# Reshaping a nanobody against ribosomal protein uS8

The starting design was a 121-residue nanobody modelled against bacterial uS8, a protein of the small ribosomal subunit. All structures and effects here came from comparing computed predictions, and none was measured.

Target sequence: MAINDHISNLLARIRNAQMARFDQLELPSTHVLENVVRILKEEGFIKNFRVVEEKIQPSLKIFLKSVPEAGYAIKGMKRVSCPGRRVYVGKDDIPTVKNGFGVAILSTSRGVMTGEKAKKLAIGGELLCEIW

Starting nanobody: EVQLLESGGGLVQPGGSLRLSCAASGFTFSDYDMYWVRQAPGKGPEWVSTILSGGGYTYYADSVKGRFTISRDNSKNTLYLQMNSLRAEDTAVYYCAKEDEDGGIGALDYRGQGTLVTVSS

The two are predicted to dock like this:
Amino acid sequence: MAINDHISNLLARIRNAQMARFDQLELPSTHVLENVVRILKEEGFIKNFRVVEEKIQPSLKIFLKSVPEAGYAIKGMKRVSCPGRRVYVGKDDIPTVKNGFGVAILSTSRGVMTGEKAKKLAIGGELLCEIW
Amino acid sequence: EVQLLESGGGLVQPGGSLRLSCAASGFTFSDYDMYWVRQAPGKGPEWVSTILSGGGYTYYADSVKGRFTISRDNSKNTLYLQMNSLRAEDTAVYYCAKEDEDGGIGALDYRGQGTLVTVSS
Repeated sequence: MAINDHISNLLARIRNAQMARFDQLELPSTHVLENVVRILKEEGFIKNFRVVEEKIQPSLKIFLKSVPEAGYAIKGMKRVSCPGRRVYVGKDDIPTVKNGFGVAILSTSRGVMTGEKAKKLAIGGELLCEIW
Repeated sequence: EVQLLESGGGLVQPGGSLRLSCAASGFTFSDYDMYWVRQAPGKGPEWVSTILSGGGYTYYADSVKGRFTISRDNSKNTLYLQMNSLRAEDTAVYYCAKEDEDGGIGALDYRGQGTLVTVSS
């Protein structure tokens, strides 16, 4: 069965790894996943990630970040735009996630970026997910 | 060499406020998550708050949530802790910390002398 929503699969894999109290997870890499995970690293929500070369398909290895006594840095995740129901937002409609305590991740004509960066560039795009 | 210098402690009455500062040097401050840890007399270290690098997201121990606010100014290499509604149980030496790749979380070996906060009538 082919995966039709790689971002939803990523978010579910992260959720499952955190419920199992794992420090890392691995899944097949795609360009969109690499870009989303890069933003998670840049925002500080994960410890690190690596693209691991494989003969058939590259893997994406994600190292989760914990905060003392508070558990994982990622507290919640929401898939917004998905296959079958795409969600697009203009520059003025980009949400503020959890009153600024989270991040919106957008796919724009200028690439995958945070909602705050998209606001600075005065562009909108497809609202992929929200992380907090 | 990594240096962290805490300041701003003092004697304050219950319900009062203090703002702690931590001057950082010897590393790229903006690249690191920063922490406040406190140690009350006769007790072990207690994590108080964390502020992430990058997006600046914040986390608090339950005992201080709603009363303390962590912040950072990357242009000044300075970490802050605004403490409001102080209680006697907040009495402690407060240390700032950088995540230490070799020593783990709350690597007090890098921290300076700390700053004493005393909450007393």

Numbering runs sequentially along each chain, without an antibody scheme. The nanobody leaned mainly on CDR2, with its Y57 against the target's E43, F45, F101 and G102, and its Y59 against target V67, A73 and K75. Framework residue W47 covered the target loop from V67 to A70, while D33 in CDR1 formed a salt bridge with target K65.

1. The first mutant combined S53Y and G55S in CDR2. S53 had grazed target E43 and G44, while G55 shared a backbone hydrogen bond with E43. Versus the starting design, the pair was predicted to bind far worse. No reliable pose emerged, perhaps because the larger side chains crowded this turn.

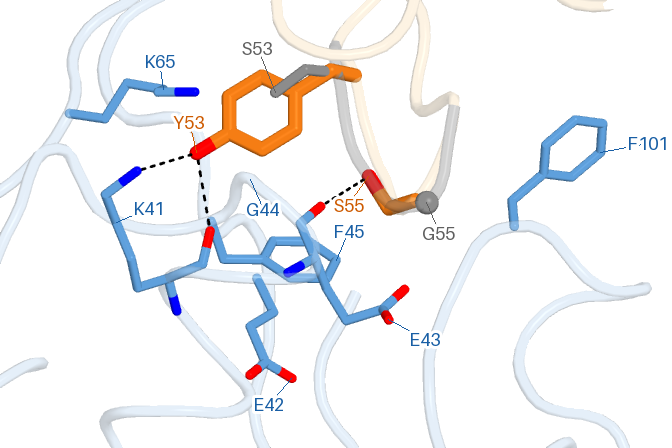
S53Y and G55S near target E43 and G44, with old side chains gray, new ones orange and target residues blue. These views use one predicted model apiece and draw its polar contacts as dashes; the text follows the consensus of the predictions, so the two can differ.

2. Y57V and Y59V replaced the tyrosines that hydrogen-bonded to target E43 and the A73 backbone, respectively. Applied to the working design, they strongly disfavored predicted binding. The nanobody had no clear placement, and valine was probably too short to reproduce the rings' packing.

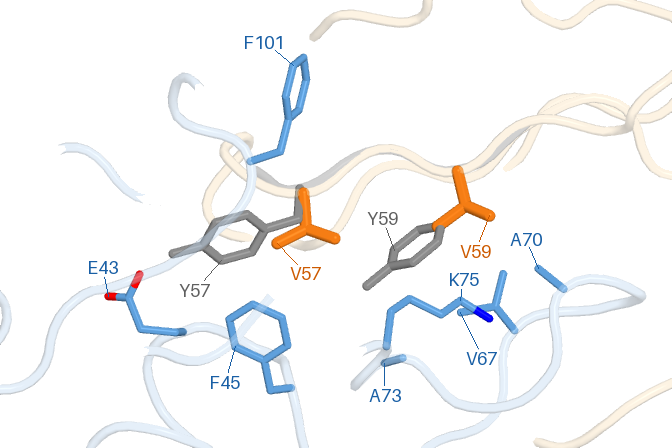
Y57V and Y59V on the earlier pose, near target F45 and V67.

3. Y35F removed the hydroxyl from a CDR1 ring resting on target P68. The computed call was far worse. The pose became uncertain, suggesting that a polar group mattered here, although the proline contact did not show why.

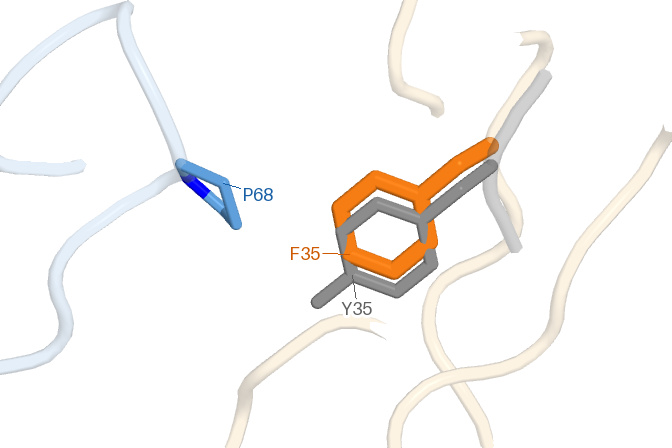
Y35F beside target P68.

4. Y59F altered the tyrosine that lay against target V67, A73 and K75 and bonded to the A73 backbone. This mutant was expected to bind the target far worse. It found no dependable pose. Since phenylalanine keeps the ring, the missing hydroxyl and its hydrogen bond were the likely cause.

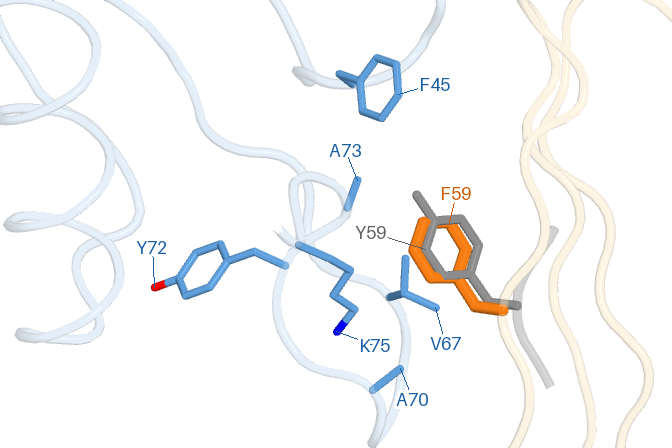
Y59F near target V67, A73 and K75.

5. D102Q and G106H changed two CDR3 residues with no lasting target contact. Scoring the pair suggested better predicted binding, and both entered the working design. Q102 made a backbone hydrogen bond to target K47, while H106 found no steady partner. The loop may have settled differently, but neither replacement could be credited alone.

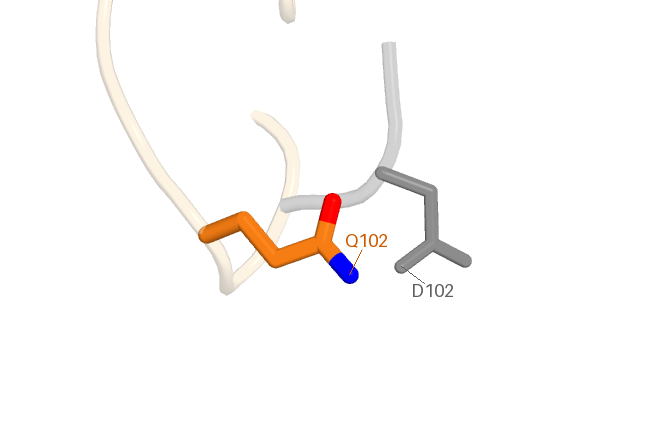
D102Q, with the old binder laid onto the new pose and no target residue near enough to draw.

6. G54E and Y57D put acids into CDR2, where G54 had brushed target E42 and E43, and Y57 had bonded to E43. Versus the working design, modelled binding was far worse. No convincing complex formed, plausibly because the acids repelled those glutamates and the ring's packing was gone.

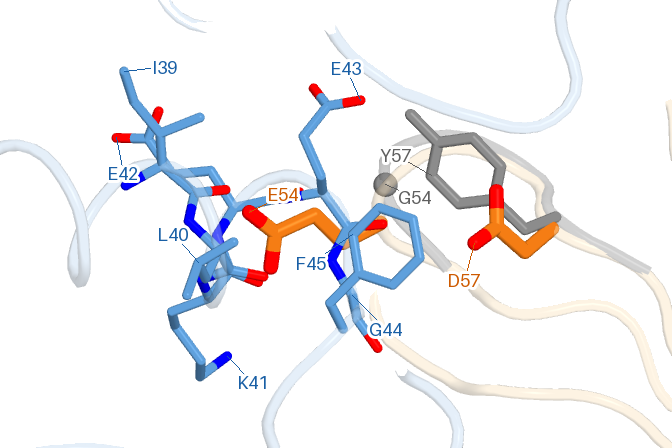
G54E and Y57D on the earlier pose, near target E42, E43 and F45.

7. Y59L put leucine where tyrosine had met target V67, A73 and K75. The replacement heavily disfavored computed binding and left the pose unresolved. As with phenylalanine, hydrophobic bulk apparently could not stand in for a hydrogen-bonding ring.

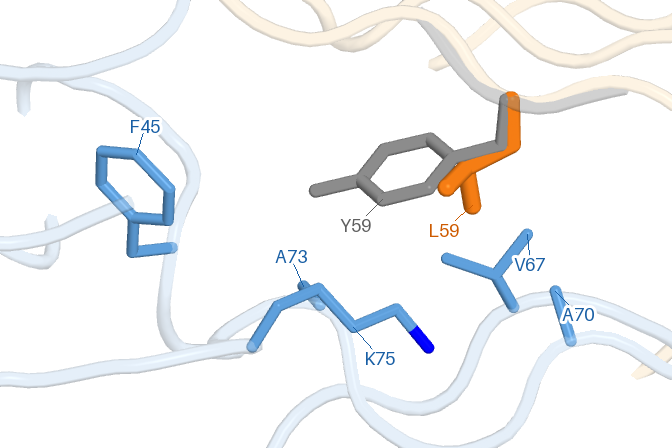
Y59L on the earlier pose, near target V67, A73 and K75.

8. I105T changed a CDR3 residue that initially touched target P68 but had no steady contact in the working design. The predicted call was about the same, and isoleucine stayed. T105 only skimmed target S66 and P68, so little seemed to be at stake.

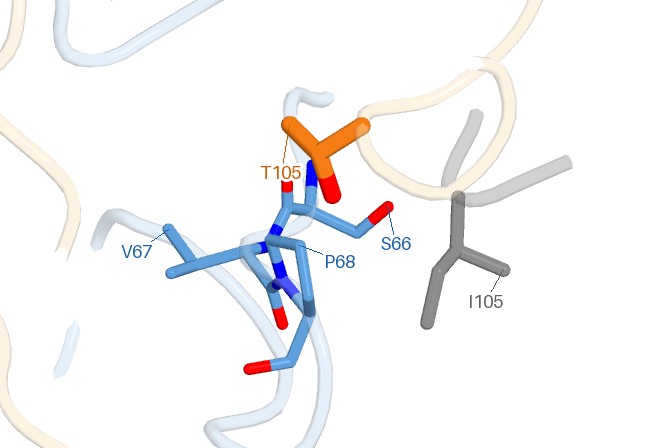
I105T near target S66 and P68, with the old binder laid onto the new pose.

9. G55Y and I105L replaced the glycine bonded to target E43's backbone and that same disengaged isoleucine. The mutant was expected to bind much worse. It could not be placed reliably. The CDR2 turn may have needed glycine's flexibility, though leucine's share was unknown.

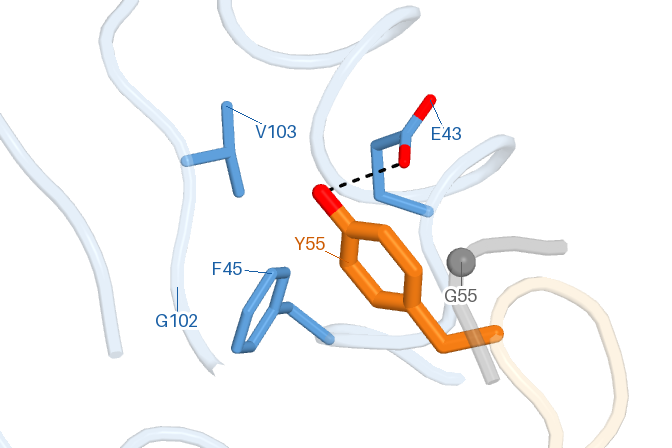
G55Y near target E43, F45 and V103.

10. Y57I and Y59G removed the rings lying on target F45 and V67, respectively. Scoring them suggested far poorer modelled binding. No trustworthy pose remained, presumably because neither newcomer offered a broad packing face or a hydroxyl.

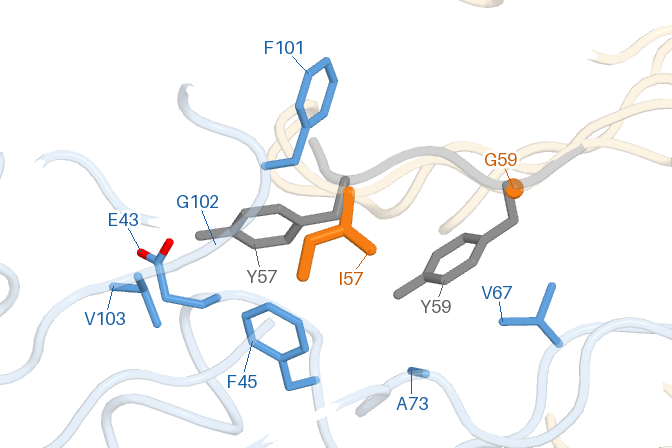
Y57I and Y59G on the earlier pose, near target F45, V67 and F101.

11. G54R added a positive side chain where glycine had lightly touched target E42 and E43. Versus the working design, it was predicted to bind far worse, with no settled pose. Despite the complementary charge, limited room or backbone geometry may have ruled arginine out.

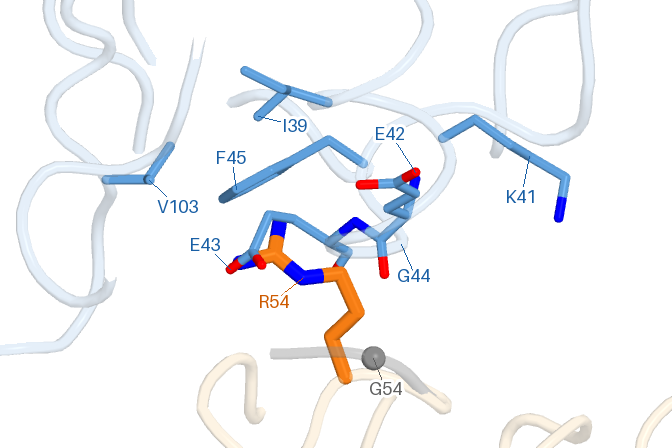
G54R on the earlier pose, near target E42 and E43.

12. Y35H changed the CDR1 ring against target P68. Applied to the working design, it favored predicted binding and was kept. H35 still rested on the proline, so the contacts did not explain the gain. Histidine and tyrosine both have a polar group that phenylalanine lacks, which may have mattered.

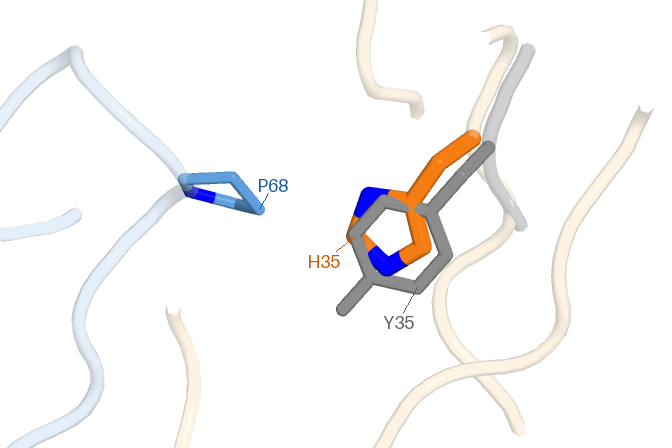
Y35H beside target P68.

13. S53R and G104F replaced a serine grazing target E43, G44 and K65 and a glycine grazing target P68. The computed call was better, and both were carried forward. R53 hydrogen-bonded to the target backbone at K41 and I46 and lay against E42 and G44, while F104 had no steady contact. The backbone bond to target E43 moved from binder G55 to G54, and binder L52 and Y57 gained target F45 and V103, respectively. Meanwhile, binder H35 lost target P68, and W47 lost target A70. Arginine's long reach toward backbone carbonyls offered a plausible explanation, though it was never introduced alone.

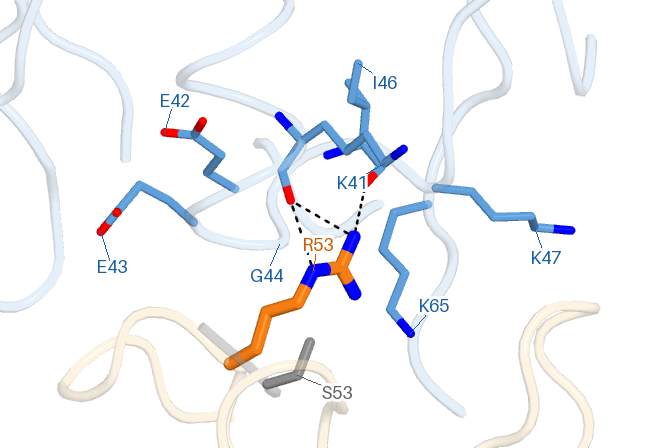
S53R near target K41, E42, G44 and I46.

14. D33Q and G54K altered the salt bridge partner of target K65 and the glycine now bonded to target E43. The mutant was expected to bind far worse. Its placement was uncertain, and either the lost charge pair or a crowded turn could have been responsible.

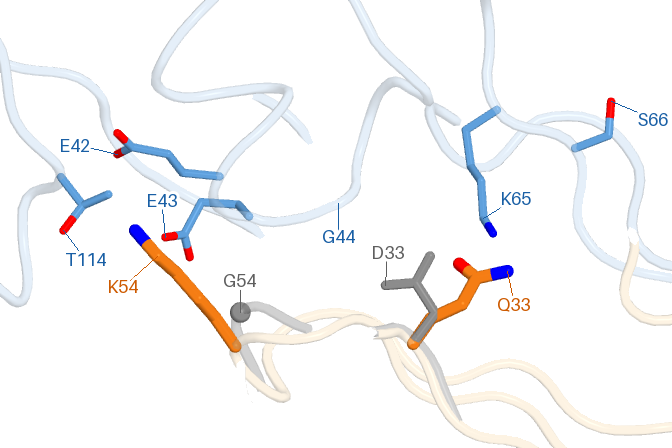
D33Q and G54K on the earlier pose, near target E43 and K65.

15. Y57N and I105L replaced the tyrosine spanning target E43, F45 and F101 to V103, and the isoleucine now back on target P68. Scoring suggested much poorer predicted binding. N57 kept target F45 and bonded to the F101 backbone, while L105 had no steady contact and binder F104 took up P68. Binder R53 lost its bond to target I46, met E43 and neared the like-charged K65, and binder Q102 lost target K47. The smaller footprint at position 57 probably contributed.

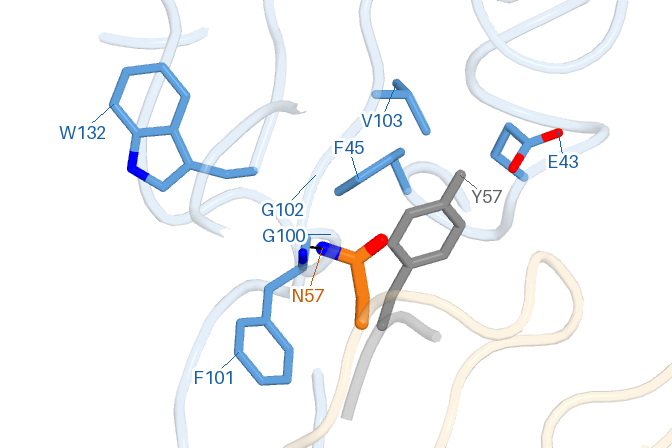
Y57N near target E43, F45 and F101.

16. G56A added a methyl group to a CDR2 glycine skimming target G100 and F101. Versus the working design, computed binding was far worse. A56 kept those light contacts, and binder Y57 gained a bond to target G102's backbone. However, binder L52 slipped off target F45, and R53 and G54 lost their bonds to target I46 and E43. Even a methyl apparently distorted the turn.

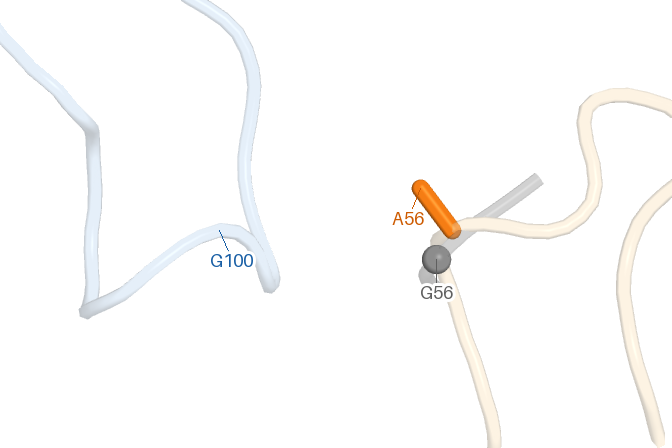
G56A beside target G100.

17. R53K and Y57H changed the arginine bonded to target K41 and I46 and the tyrosine bonded to target E43. Together they strongly disfavored modelled binding. K53 retained only target G44, while H57 touched target F45 and bonded to the F101 backbone. Keeping a charge and a ring seemed insufficient without the original reach and hydrogen bonds.

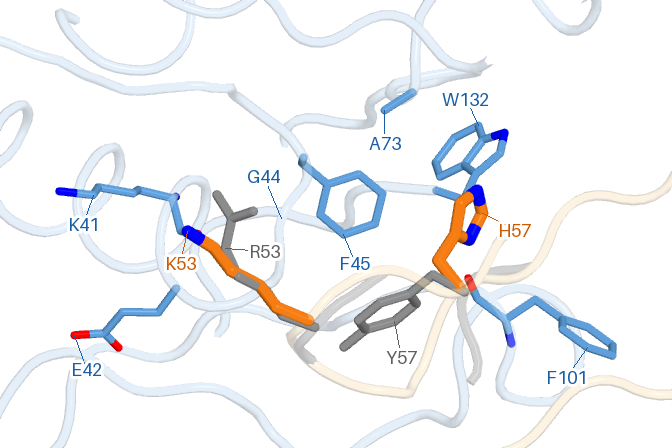
R53K and Y57H near target G44, F45 and F101.

18. R53Q and I105L replaced that same arginine and the isoleucine on target P68. The predicted call was far worse. Q53 kept only target G44, and L105 disengaged. Binder G54 and Q102 lost their bonds to target E43 and K47, and binder E99 lost a salt bridge with target K65. Glutamine, like lysine, probably could not bridge two backbone sites, though leucine may also have hurt.

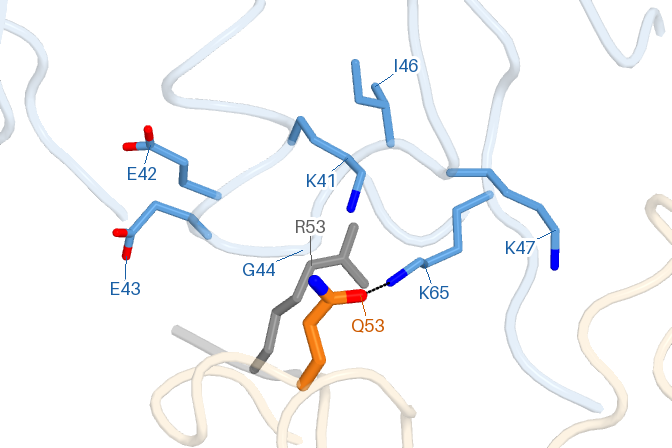
R53Q near target K41, G44 and I46.

The best design was mutant 13, carrying Y35H, S53R, D102Q, G104F and G106H. It was predicted to bind far better than the start, with a confidently modelled interface.

Final nanobody: EVQLLESGGGLVQPGGSLRLSCAASGFTFSDYDMHWVRQAPGKGPEWVSTILRGGGYTYYADSVKGRFTISRDNSKNTLYLQMNSLRAEDTAVYYCAKEDEQGFIHALDYRGQGTLVTVSS

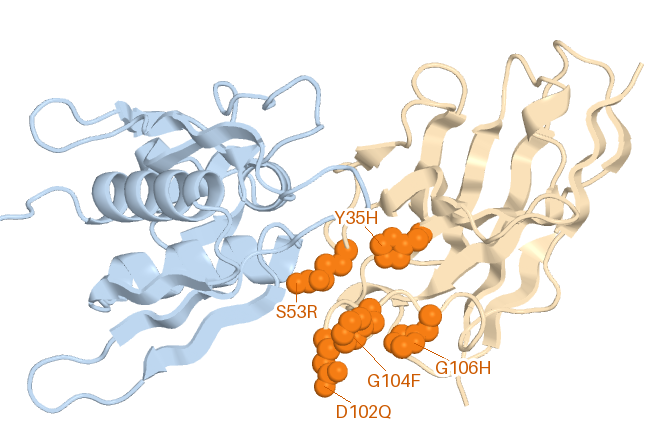
The final complex, with the target pale blue, the binder pale orange and side chains that differ from the start as orange spheres.

Against this target, the predictions favored a binder anchored by CDR2: tyrosines at 57 and 59 to pack and hydrogen-bond, arginine at 53 to reach the target backbone, and glycines at 54 to 56. Around that core, binder D33 and E99 paired with target K65, while binder W47, T50, L52 and I105 supplied packing. Histidine was preferred at 35, and Q102 added a backbone bond, though its benefit was not separated from that of H106. The changes to avoid were side chains in the glycine turn, phenylalanine at 35, and even conservative substitutes for R53, Y57 or Y59, since every mutant containing one was predicted to bind far worse.